Q: The target is the regulatory protein RecX from Thermotogales, possibly just one domain of it, and the binder is an antibody Fv.

Target sequence: MRKRRQSKYELQSNRNNLDSFESHNEWEDEKGYQNSKQLNRSSKKRAKSDPLSVALRFIKFRARSQWEVENRLKKEGFSDEVINQTIEKLKESGFIDDEKFAYLYAYDSLVIHYKGPYRIRYELRQLHVDEYVIEDAIKKVLEEVDVQEIIEKLTKGLDEHKKREKLYRHGFGGDW

Starting design: VH: QVQLQESGPGLVKPSETLSLTCTVSGFSLRDSVIHWVRQAPGKGLEWLGVITWFGYSGYNTPFTSRLTISVDTSKNQFSLKLSSVTAADTAVYYCARSEKMILLHWGQGTLVTVSS VL: EIVLTQSPDFQSVTPKEKVTITCRASQSVYKFLHWYQQKPDQSPKLLIKHMSTLASGIPSRFSGSGSGTDFTLTINSLEAEDAATYYCQQWNTIQFTFGQGTKLEIK

This is the structural model for those sequences.
């Protein structure tokens, strides 16, 4: 189960606190591939060339968009046909779930990083999440979170000019 | 109609291997994510592991050295093997089907007693 | 490791009362917390998914609420058939965890 990373935008600027959820469960195929921290061999060895093993190791540390997994497999040199087959298996089994990914991304972006809807939307588009999925995720997070409270925390101690400037830079626009 | 049915021996001797089968019907195997969960008498639910129809599995950490979960798609069967059992492995064993890792459909469970 | 701690472990309750059960996660699980009901000698049954969404066929006297780490299952007017053990469960894309359970008995 899990996860994402091909955009320097995603990997460098946002990390999202999902990385704090290290796996405590071991995953293996029928040939015994493991993600356990207890392996006798170097823990730095790359997963074997099987595309499912590469993808599942990549997902292990955090949720990933479909596009991030596709790019990881492309970087490993797999053909488009192999990648498409692998992605379909991961989607059918629930290991790839862009609805969940977009929700987690939007929630952490707003609540932890104080990013407004314009910035969240832009960043999720760069991760090639479908527009319907992006808007649904933002809607759900805005229904769950007191946005005015977040804005107050972000702009504490600022005059109105600096408040508007900061809100604009964080992707809330000028109307908040 | 979605059905899951556990089967196997009710009694296993200590140090032997516990083997169970979950037979499934009423849904597509290509959409199947199957979990094994156990419950010792009077105790809570303990997640053992999960397997996909294409044979990729994940295990709860305490069981990684003793537990193997497998699938035989030709028989619509998922299997559990737990080696080197002790009395602590006495439990009702469930198989369950998940969607997005939410356990929607549960088998009736089968009691396995580990005793001399 | 994410630990789900339920409270109370056991509660003796009177029909028609409001009953509250809590589940606390050691780390945020966002809204991805689910509740199961297990009646005596039965398999568990999904009760609530994603913190607050009732599963199909579940009576409206059940509700769920919470935030990130603190979650509540509420039974607004207890019925005799609600005598059961209740479990919370989470999966945060890394780890699958059950709470230890809360047993409700009717006085």
């Amino acid at each position: 189960m899990r996860k994402r990373r091909q955009s320097k935008y995603e990997l460098q600027s946002n990390r999202n606190n999902l990385d704090s959820f290290e796996s405590h469960n071991e995953w293996e195929d029928e040939k015994g591939y493991q993600n356990s921290k207890q392996l006798n061999r170097s823990s730095k060895k790359r997963a074997k060339s099987d595309p499912l093993s590469v993808a599942l190791r990549f997902i292990k540390f955090r949720a990933r968009s479909q596009w991030e997994v596709e790019n990881r497999l492309k970087k490993e040199g797999f053909s488009d046909e192999v990648i498409n087959q692998t992605i379909e298996k991961l989607k059918e089994s629930g290991f790839i779930d862009d609805e969940k990914f977009a929700y987690l991304y939007a929630y952490d972006s707003l609540v932890i990083h104080y990013k407004g809807p314009y910035r969240i939307r832009y960043e999720l588009r760069q991760l090639h999440v479908d527009e319907y999925v992006i808007e649904d995720a933002i809607k759900k997070v805005l229904e769950e979170v007191d946005v005015q409270e977040i804005i107050e925390k972000l702009t504490k101690g600022l005059d109105e000019h600096k408040k508007r400037e900061k809100l604009y830079r964080h992707g809330f626009g000028g109307d908040w | 109609q979605v059905q899951l049915q556990e089967s196997g021996p009710g009694l296993v001797k200590p140090s032997e291997t516990l083997s169970l089968t979950c037979t499934v019907s009423g849904f597509s195997l290509r959409d199947s994510v199957i979990h094994w969960v156990r419950q010792a008498p009077g105790k809570g639910l303990e997640w053992l592991g999960v397997i996909t129809w294409f044979g990729y599995s994940g295990y709860n950490t305490p069981f990684t050295s003793r537990l193997t979960i497998s699938v035989d798609t030709s028989k619509n069967q998922f299997s559990l093997k737990l080696s080197s059992v002790t009395a602590a492995d006495t439990a009702v064993y469930y198989c369950a089907r998940s969607e997005k890792m939410i356990l929607l459909h549960w088998g009736q469970g089968t009691l396995v007693t580990v005793s001399s | 490791e994410i630990v789900l701690t339920q409270s109370p472990d056991f509660q003796s309750v009177t029909p028609k009362e409001k009953v509250t059960i809590t589940c606390r996660a050691s780390q945020s699980v966002y809204k991805f917390l689910h509740w199961y009901q297990q009646k005596p000698d039965q398999s568990p049954k999904l009760l609530i998914k994603h913190m607050s969404t009732l599963a199909s066929g579940i009576p409206s006297r059940f509700s769920g609420s919470g935030s990130g780490t603190d979650f509540t299952l509420t039974i607004n007017s207890l019925e005799a058939e609600d005598a059961a053990t209740y479990y919370c469960q989470q999966w945060n894309t890394i780890q699958f965890t059950f709470g230890q359970g809360t047993k409700l008995e009717i006085k």

How does this design sit on the target?

A: The heavy chain (HC) gathers W53, F54, V33 and T52 around target K89, S93 and F95, while HC R30 forms a salt bridge with target E92. The light chain (LC) lays Y30, K31 and F32 along the target helix that carries K100 through D108. Numbering is sequential along each chain. All structures and outcomes here come from prediction, with no experimental measurement behind them.

Q: Taking that as the working design, what happens with LC W91M and LC F96R together?

A: The pair is computed to be unfavorable. Beforehand, the backbone of LC W91 hydrogen-bonds to target K100, and LC F96 just grazes target N25. The variant cannot be placed reliably, and neither edit can be singled out as the cause.

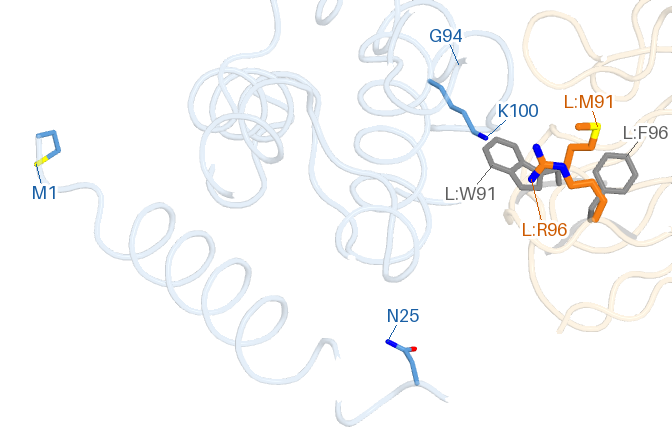
LC W91M and LC F96R are shown near target N25, G94 and K100, with old side chains in gray, new ones in orange and target residues in blue. Throughout, dashed lines are the polar contacts of just the one model drawn; the discussion ignores those that don't recur across predictions.

Q: What about LC F32I?

A: It is computed to be unfavorable. The LC F32 ring rests against target K100, Y103 and L104. There is no dependable pose for isoleucine, but a shorter, branched side chain probably covers that helix face less well.

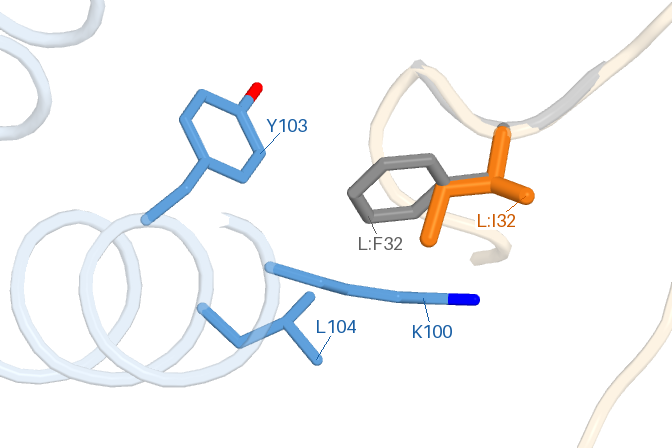
LC F32I is overlaid on the earlier pose beside target K100, Y103 and L104.

Q: How does LC W91N fare?

A: This edit is computed to be favorable and enters the working design. LC N91 keeps the backbone hydrogen bond to target K100. The pose shifts, with HC Y59 leaving target E28 and HC K100 losing its salt bridge to target D97. These contacts don't explain the gain, though a smaller, polar residue may let the loop settle more comfortably.

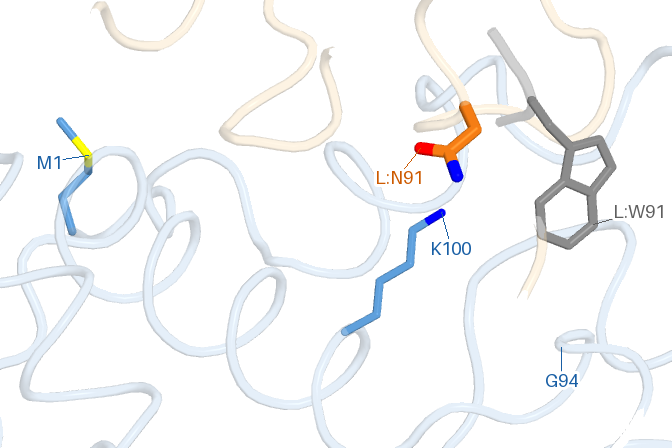
LC W91N is shown with target M1, G94 and K100.

Q: And HC Y56D combined with LC T93I?

A: That design comes out unfavorable. HC Y56 lies against target L56 in the working design. In the variant's different pose, aspartate touches target L52 and L56 and hydrogen-bonds to target S53, but also approaches the negative charge of target D50. LC position 93 goes from no stable contact to brushing target F61. Repulsion could contribute, but the pair leaves the cause open.

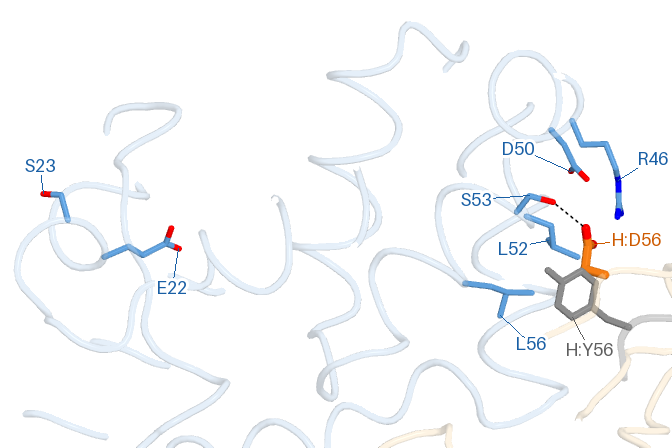
HC Y56D appears among target residues including D50, L52, S53 and L56.

Q: What does LC Y30M do?

A: It is computed to be strongly unfavorable. LC Y30 lies across target L104, Y107 and D108 and hydrogen-bonds to that aspartate. Methionine yields no trustworthy pose, plausibly because it has neither the broad ring nor the hydroxyl.

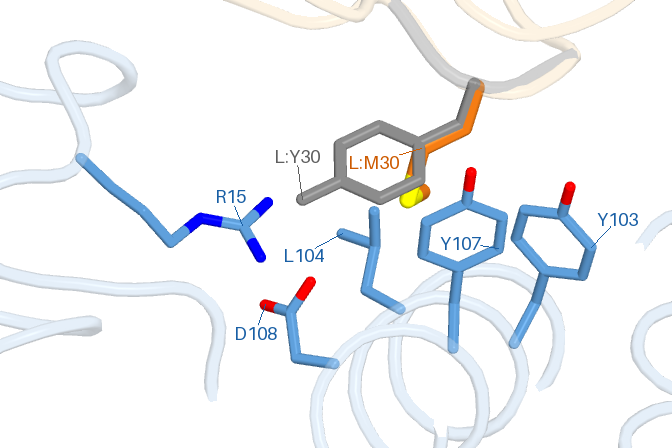
LC Y30M is overlaid on the earlier pose near target Y103, L104, Y107 and D108.

Q: How about HC D31Y with HC K100T?

A: The computed effect is about neutral, so the working design stays. HC D31 sits near target E92, acid beside acid, and tyrosine replaces that with a packing contact in a shifted pose. Neither lysine nor threonine at HC position 100 holds a steady contact. The apparent relief of repulsion brings no net gain, although the two edits could be offsetting each other.

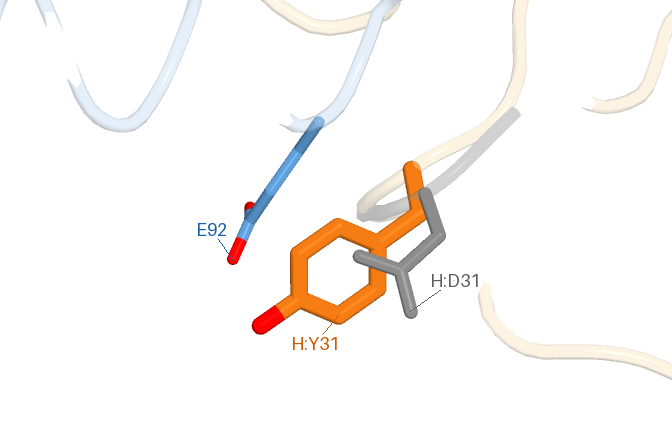
HC D31Y is shown by target E92, with the old binder overlaid on the new pose.

Q: What happens with LC T93I alone?

A: By itself it is computed to be very unfavorable. Neither side chain engages the target consistently, so the contacts offer no explanation, though the pose does shift. Threonine's hydroxyl may help shape the loop. The earlier paired loss therefore cannot simply be blamed on HC Y56D.

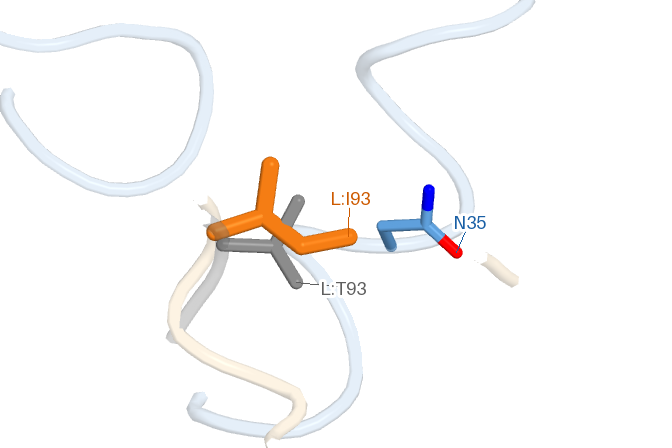
LC T93I is shown with target N35, the old binder overlaid on the new pose.

Q: And HC S57H together with HC M101V?

A: The prediction is heavily unfavorable. HC S57 has no lasting contact in the working design, whereas HC M101 leans on target F95. Valine may fall short of that ring, or histidine may crowd its own loop. With two edits and no reliable pose, both remain guesses.

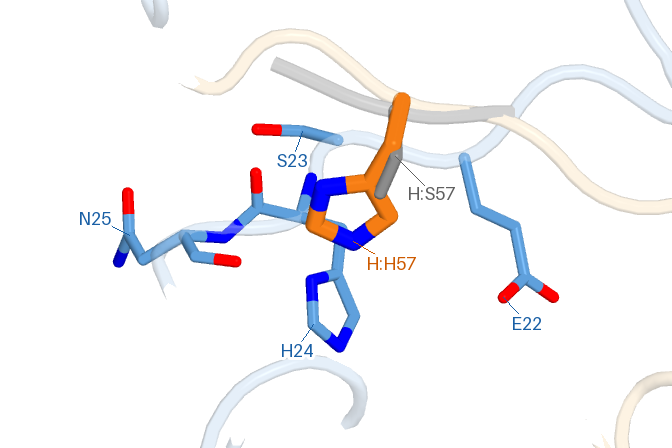
HC S57H is overlaid on the earlier pose near target E22, S23, H24 and N25.

Q: What comes of LC N91I?

A: It is computed to be strongly unfavorable. LC N91 bonds to target K100 through its backbone, which isoleucine could do in principle, yet the variant has no convincing placement. The side chain seems to matter indirectly, perhaps because a branched, hydrophobic residue disturbs the loop presenting that backbone.

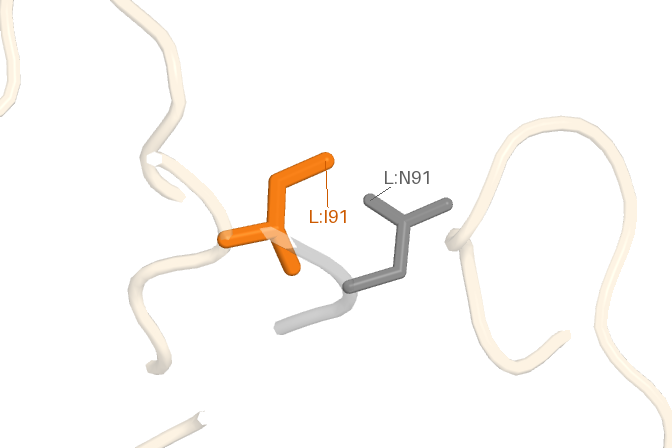
LC N91I is shown with no target residue near enough to draw.

Q: What about HC M101E plus LC F32Y?

A: Together they are computed to be highly unfavorable. Glutamate puts a charge where HC M101 meets target F95, and tyrosine adds a hydroxyl where LC F32 meets target K100, Y103 and L104. Either polar group could be costly to bury, but the pose is unresolved and the effects cannot be separated.

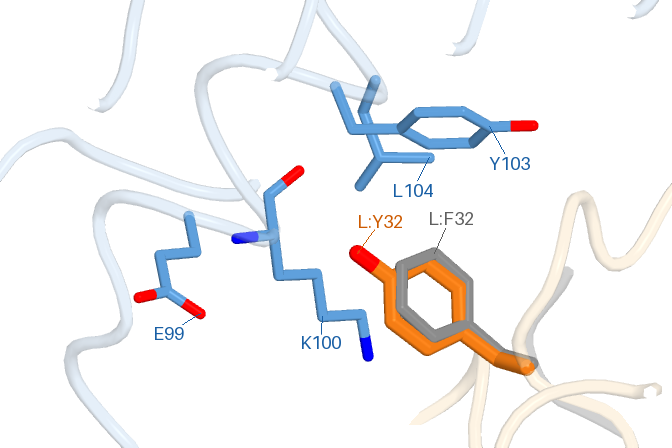
LC F32Y is overlaid on the earlier pose beside target E99, K100, Y103 and L104.

Q: How does HC D31G fare?

A: It is computed to be favorable, and the working design now carries it alongside LC W91N. Glycine removes the negative charge near target E92 and makes no steady contact itself as the pose shifts. Less repulsion is a plausible reason. However, the neutral design containing HC D31Y also removes that charge, so glycine's small size or flexibility may count too.

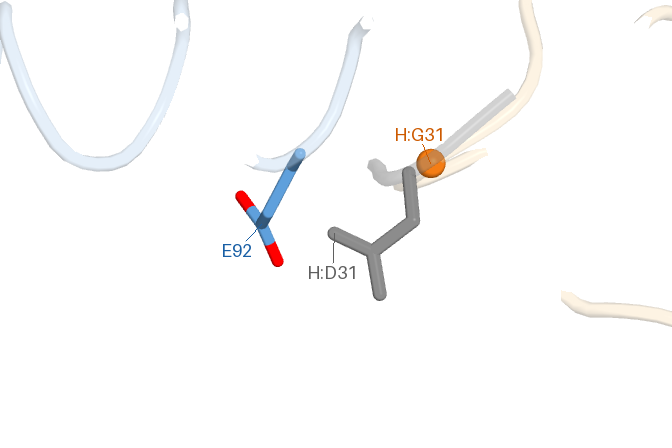
HC D31G is shown beside target E92.

Q: And LC Y30L?

A: The computed result is very unfavorable. Leucine is hydrophobic, but it cannot reproduce tyrosine's hydrogen bond to target D108 or offer a flat ring to target L104 and Y107. As with methionine, no reliable pose emerges, suggesting that hydrophobicity alone is insufficient here.

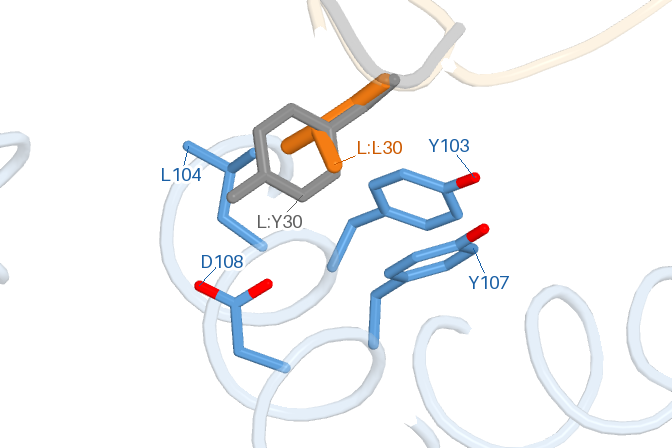
LC Y30L is overlaid on the earlier pose with target Y103, L104, Y107 and D108.

Q: What does HC F54L do?

A: This edit is computed to be strongly unfavorable. HC F54 nestles against target L52, K89 and S93, bridging residues far apart in sequence. Leucine may be too small to span them, though the variant's placement is too uncertain to show this.

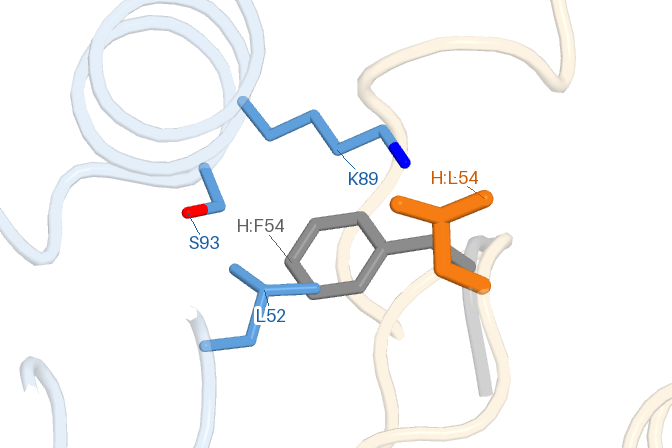
HC F54L is overlaid on the earlier pose among target L52, K89 and S93.

Q: What happens with LC N92D?

A: It comes out highly unfavorable. LC N92 makes a backbone hydrogen bond to target K100, whereas the aspartate variant adopts a different pose with no stable contact at that position. The two side chains are nearly the same shape, which points to the new charge or the lost amide as the likely problem.

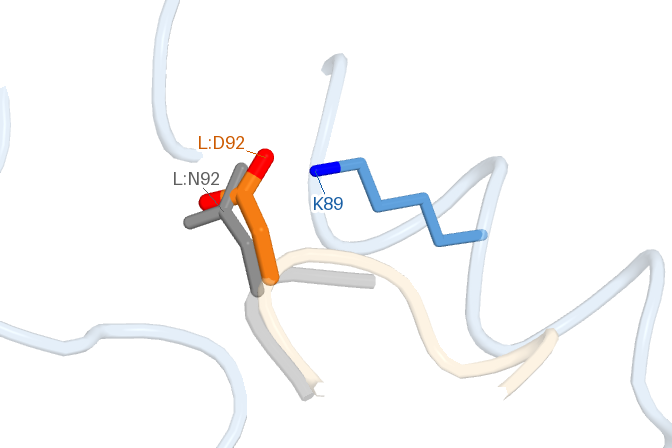
LC N92D is shown with target K89, the old binder overlaid on the new pose.

Q: How about HC M101K?

A: A large unfavorable effect is computed. Methionine contacts target F95, but lysine lies against target G94 instead, and in the shifted pose LC I94 also loses target F95. That aromatic ring appears to prefer an uncharged, hydrophobic neighbor.

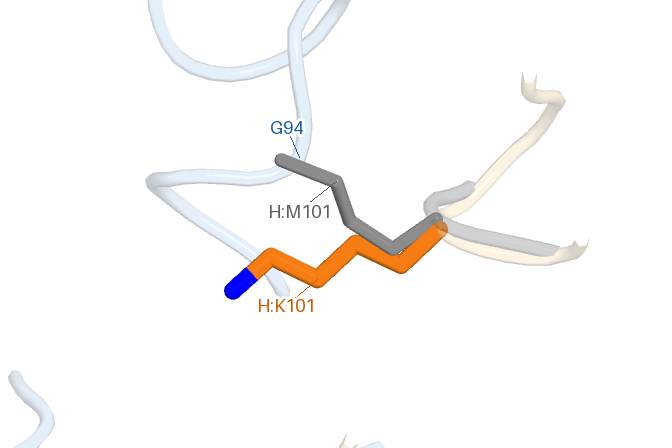
HC M101K is shown by target G94, with the old binder overlaid on the new pose.

Q: And LC K31I?

A: It is computed to be unfavorable. Both side chains touch target Y103, and the pose shifts, so the direct contacts don't account for the loss. In the starting design this lysine forms a salt bridge with target E144, hinting that its charge may be useful.

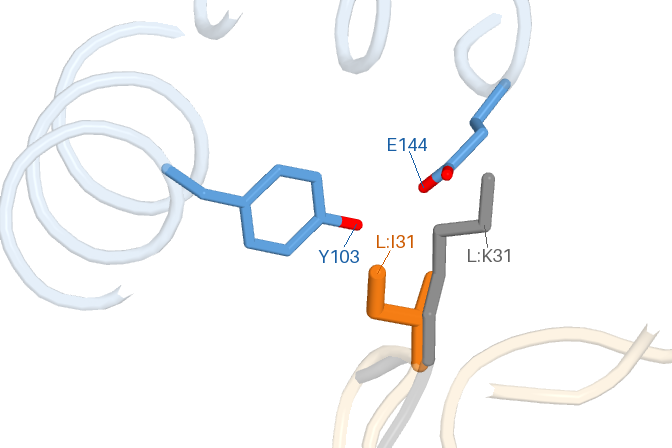
LC K31I is shown with target Y103 and E144, the old binder overlaid on the new pose.

Q: What comes of HC Y56L with HC G58D?

A: The pair is computed to be favorable, and both edits join the working design. HC Y56 touches target S53 and L56, while leucine fits against a hydrophobic cluster of target L52, L56 and F95. Where HC G58 has no steady contact, aspartate meets target L56 and forms a salt bridge with target K60. As the pose shifts, LC I94 gains target I59 and HC W53 loses target K89. Both edits look chemically suitable, but neither can take the credit alone.

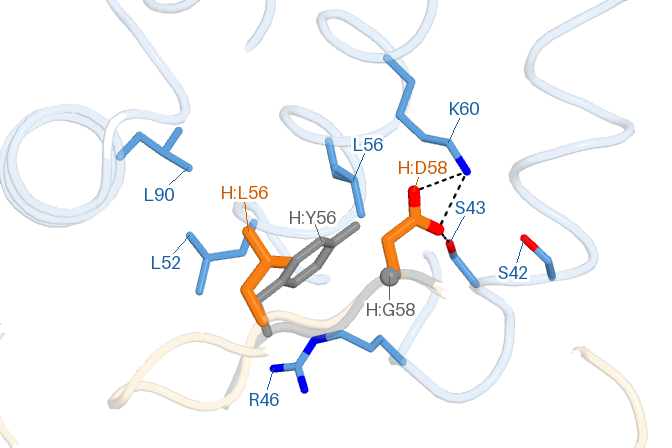
HC Y56L and HC G58D appear near target L52, L56, K60 and L90, with the old binder overlaid on the new pose.

Q: Which design ranks best overall?

A: The one carrying LC W91N, HC D31G, HC Y56L and HC G58D. It is computed to be far more favorable than the start, and its interface is predicted with confidence.

Its sequence: VH: QVQLQESGPGLVKPSETLSLTCTVSGFSLRGSVIHWVRQAPGKGLEWLGVITWFGLSDYNTPFTSRLTISVDTSKNQFSLKLSSVTAADTAVYYCARSEKMILLHWGQGTLVTVSS VL: EIVLTQSPDFQSVTPKEKVTITCRASQSVYKFLHWYQQKPDQSPKLLIKHMSTLASGIPSRFSGSGSGTDFTLTINSLEAEDAATYYCQQNNTIQFTFGQGTKLEIK

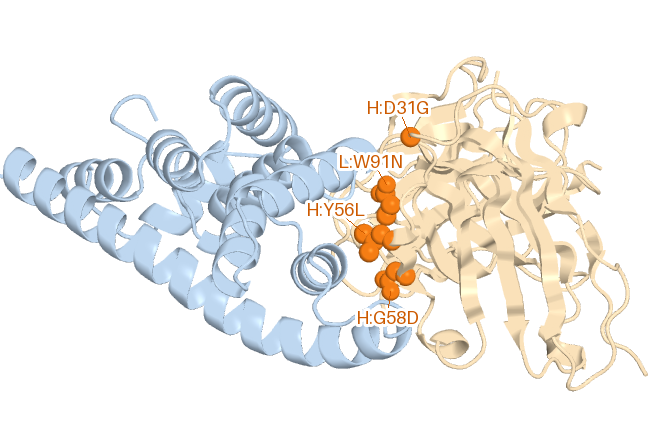
The whole final complex shows the target in pale blue and the binder in pale orange, with side chains that differ from the start as orange spheres.

Q: What does this target want from a binder?

A: The predictions favor aromatic rings at the main packing sites: LC Y30 against target L104 and Y107 with a hydrogen bond to D108, LC F32 over target K100, Y103 and L104, and HC F54 between target L52, K89 and S93. Around target F95 they favor hydrophobic side chains, supplied by HC M101, HC L56 and LC I94.

Charges are complementary in the best design, with HC R30 facing target E92, HC D58 facing target K60 and LC K31 facing target E144, although HC D58 and HC L56 are supported only as a pair. The predictions also prefer glycine to aspartate at HC position 31. They favor the small polar run of LC N91, N92 and T93, whose two asparagines reach target K100 through backbone hydrogen bonds.

They argue against trading those key rings for aliphatic side chains, putting a charge at HC position 101 or an acid at LC position 92, and placing isoleucine at LC position 31, 91 or 93. Even a side chain with no steady target contact can matter greatly to predicted binding.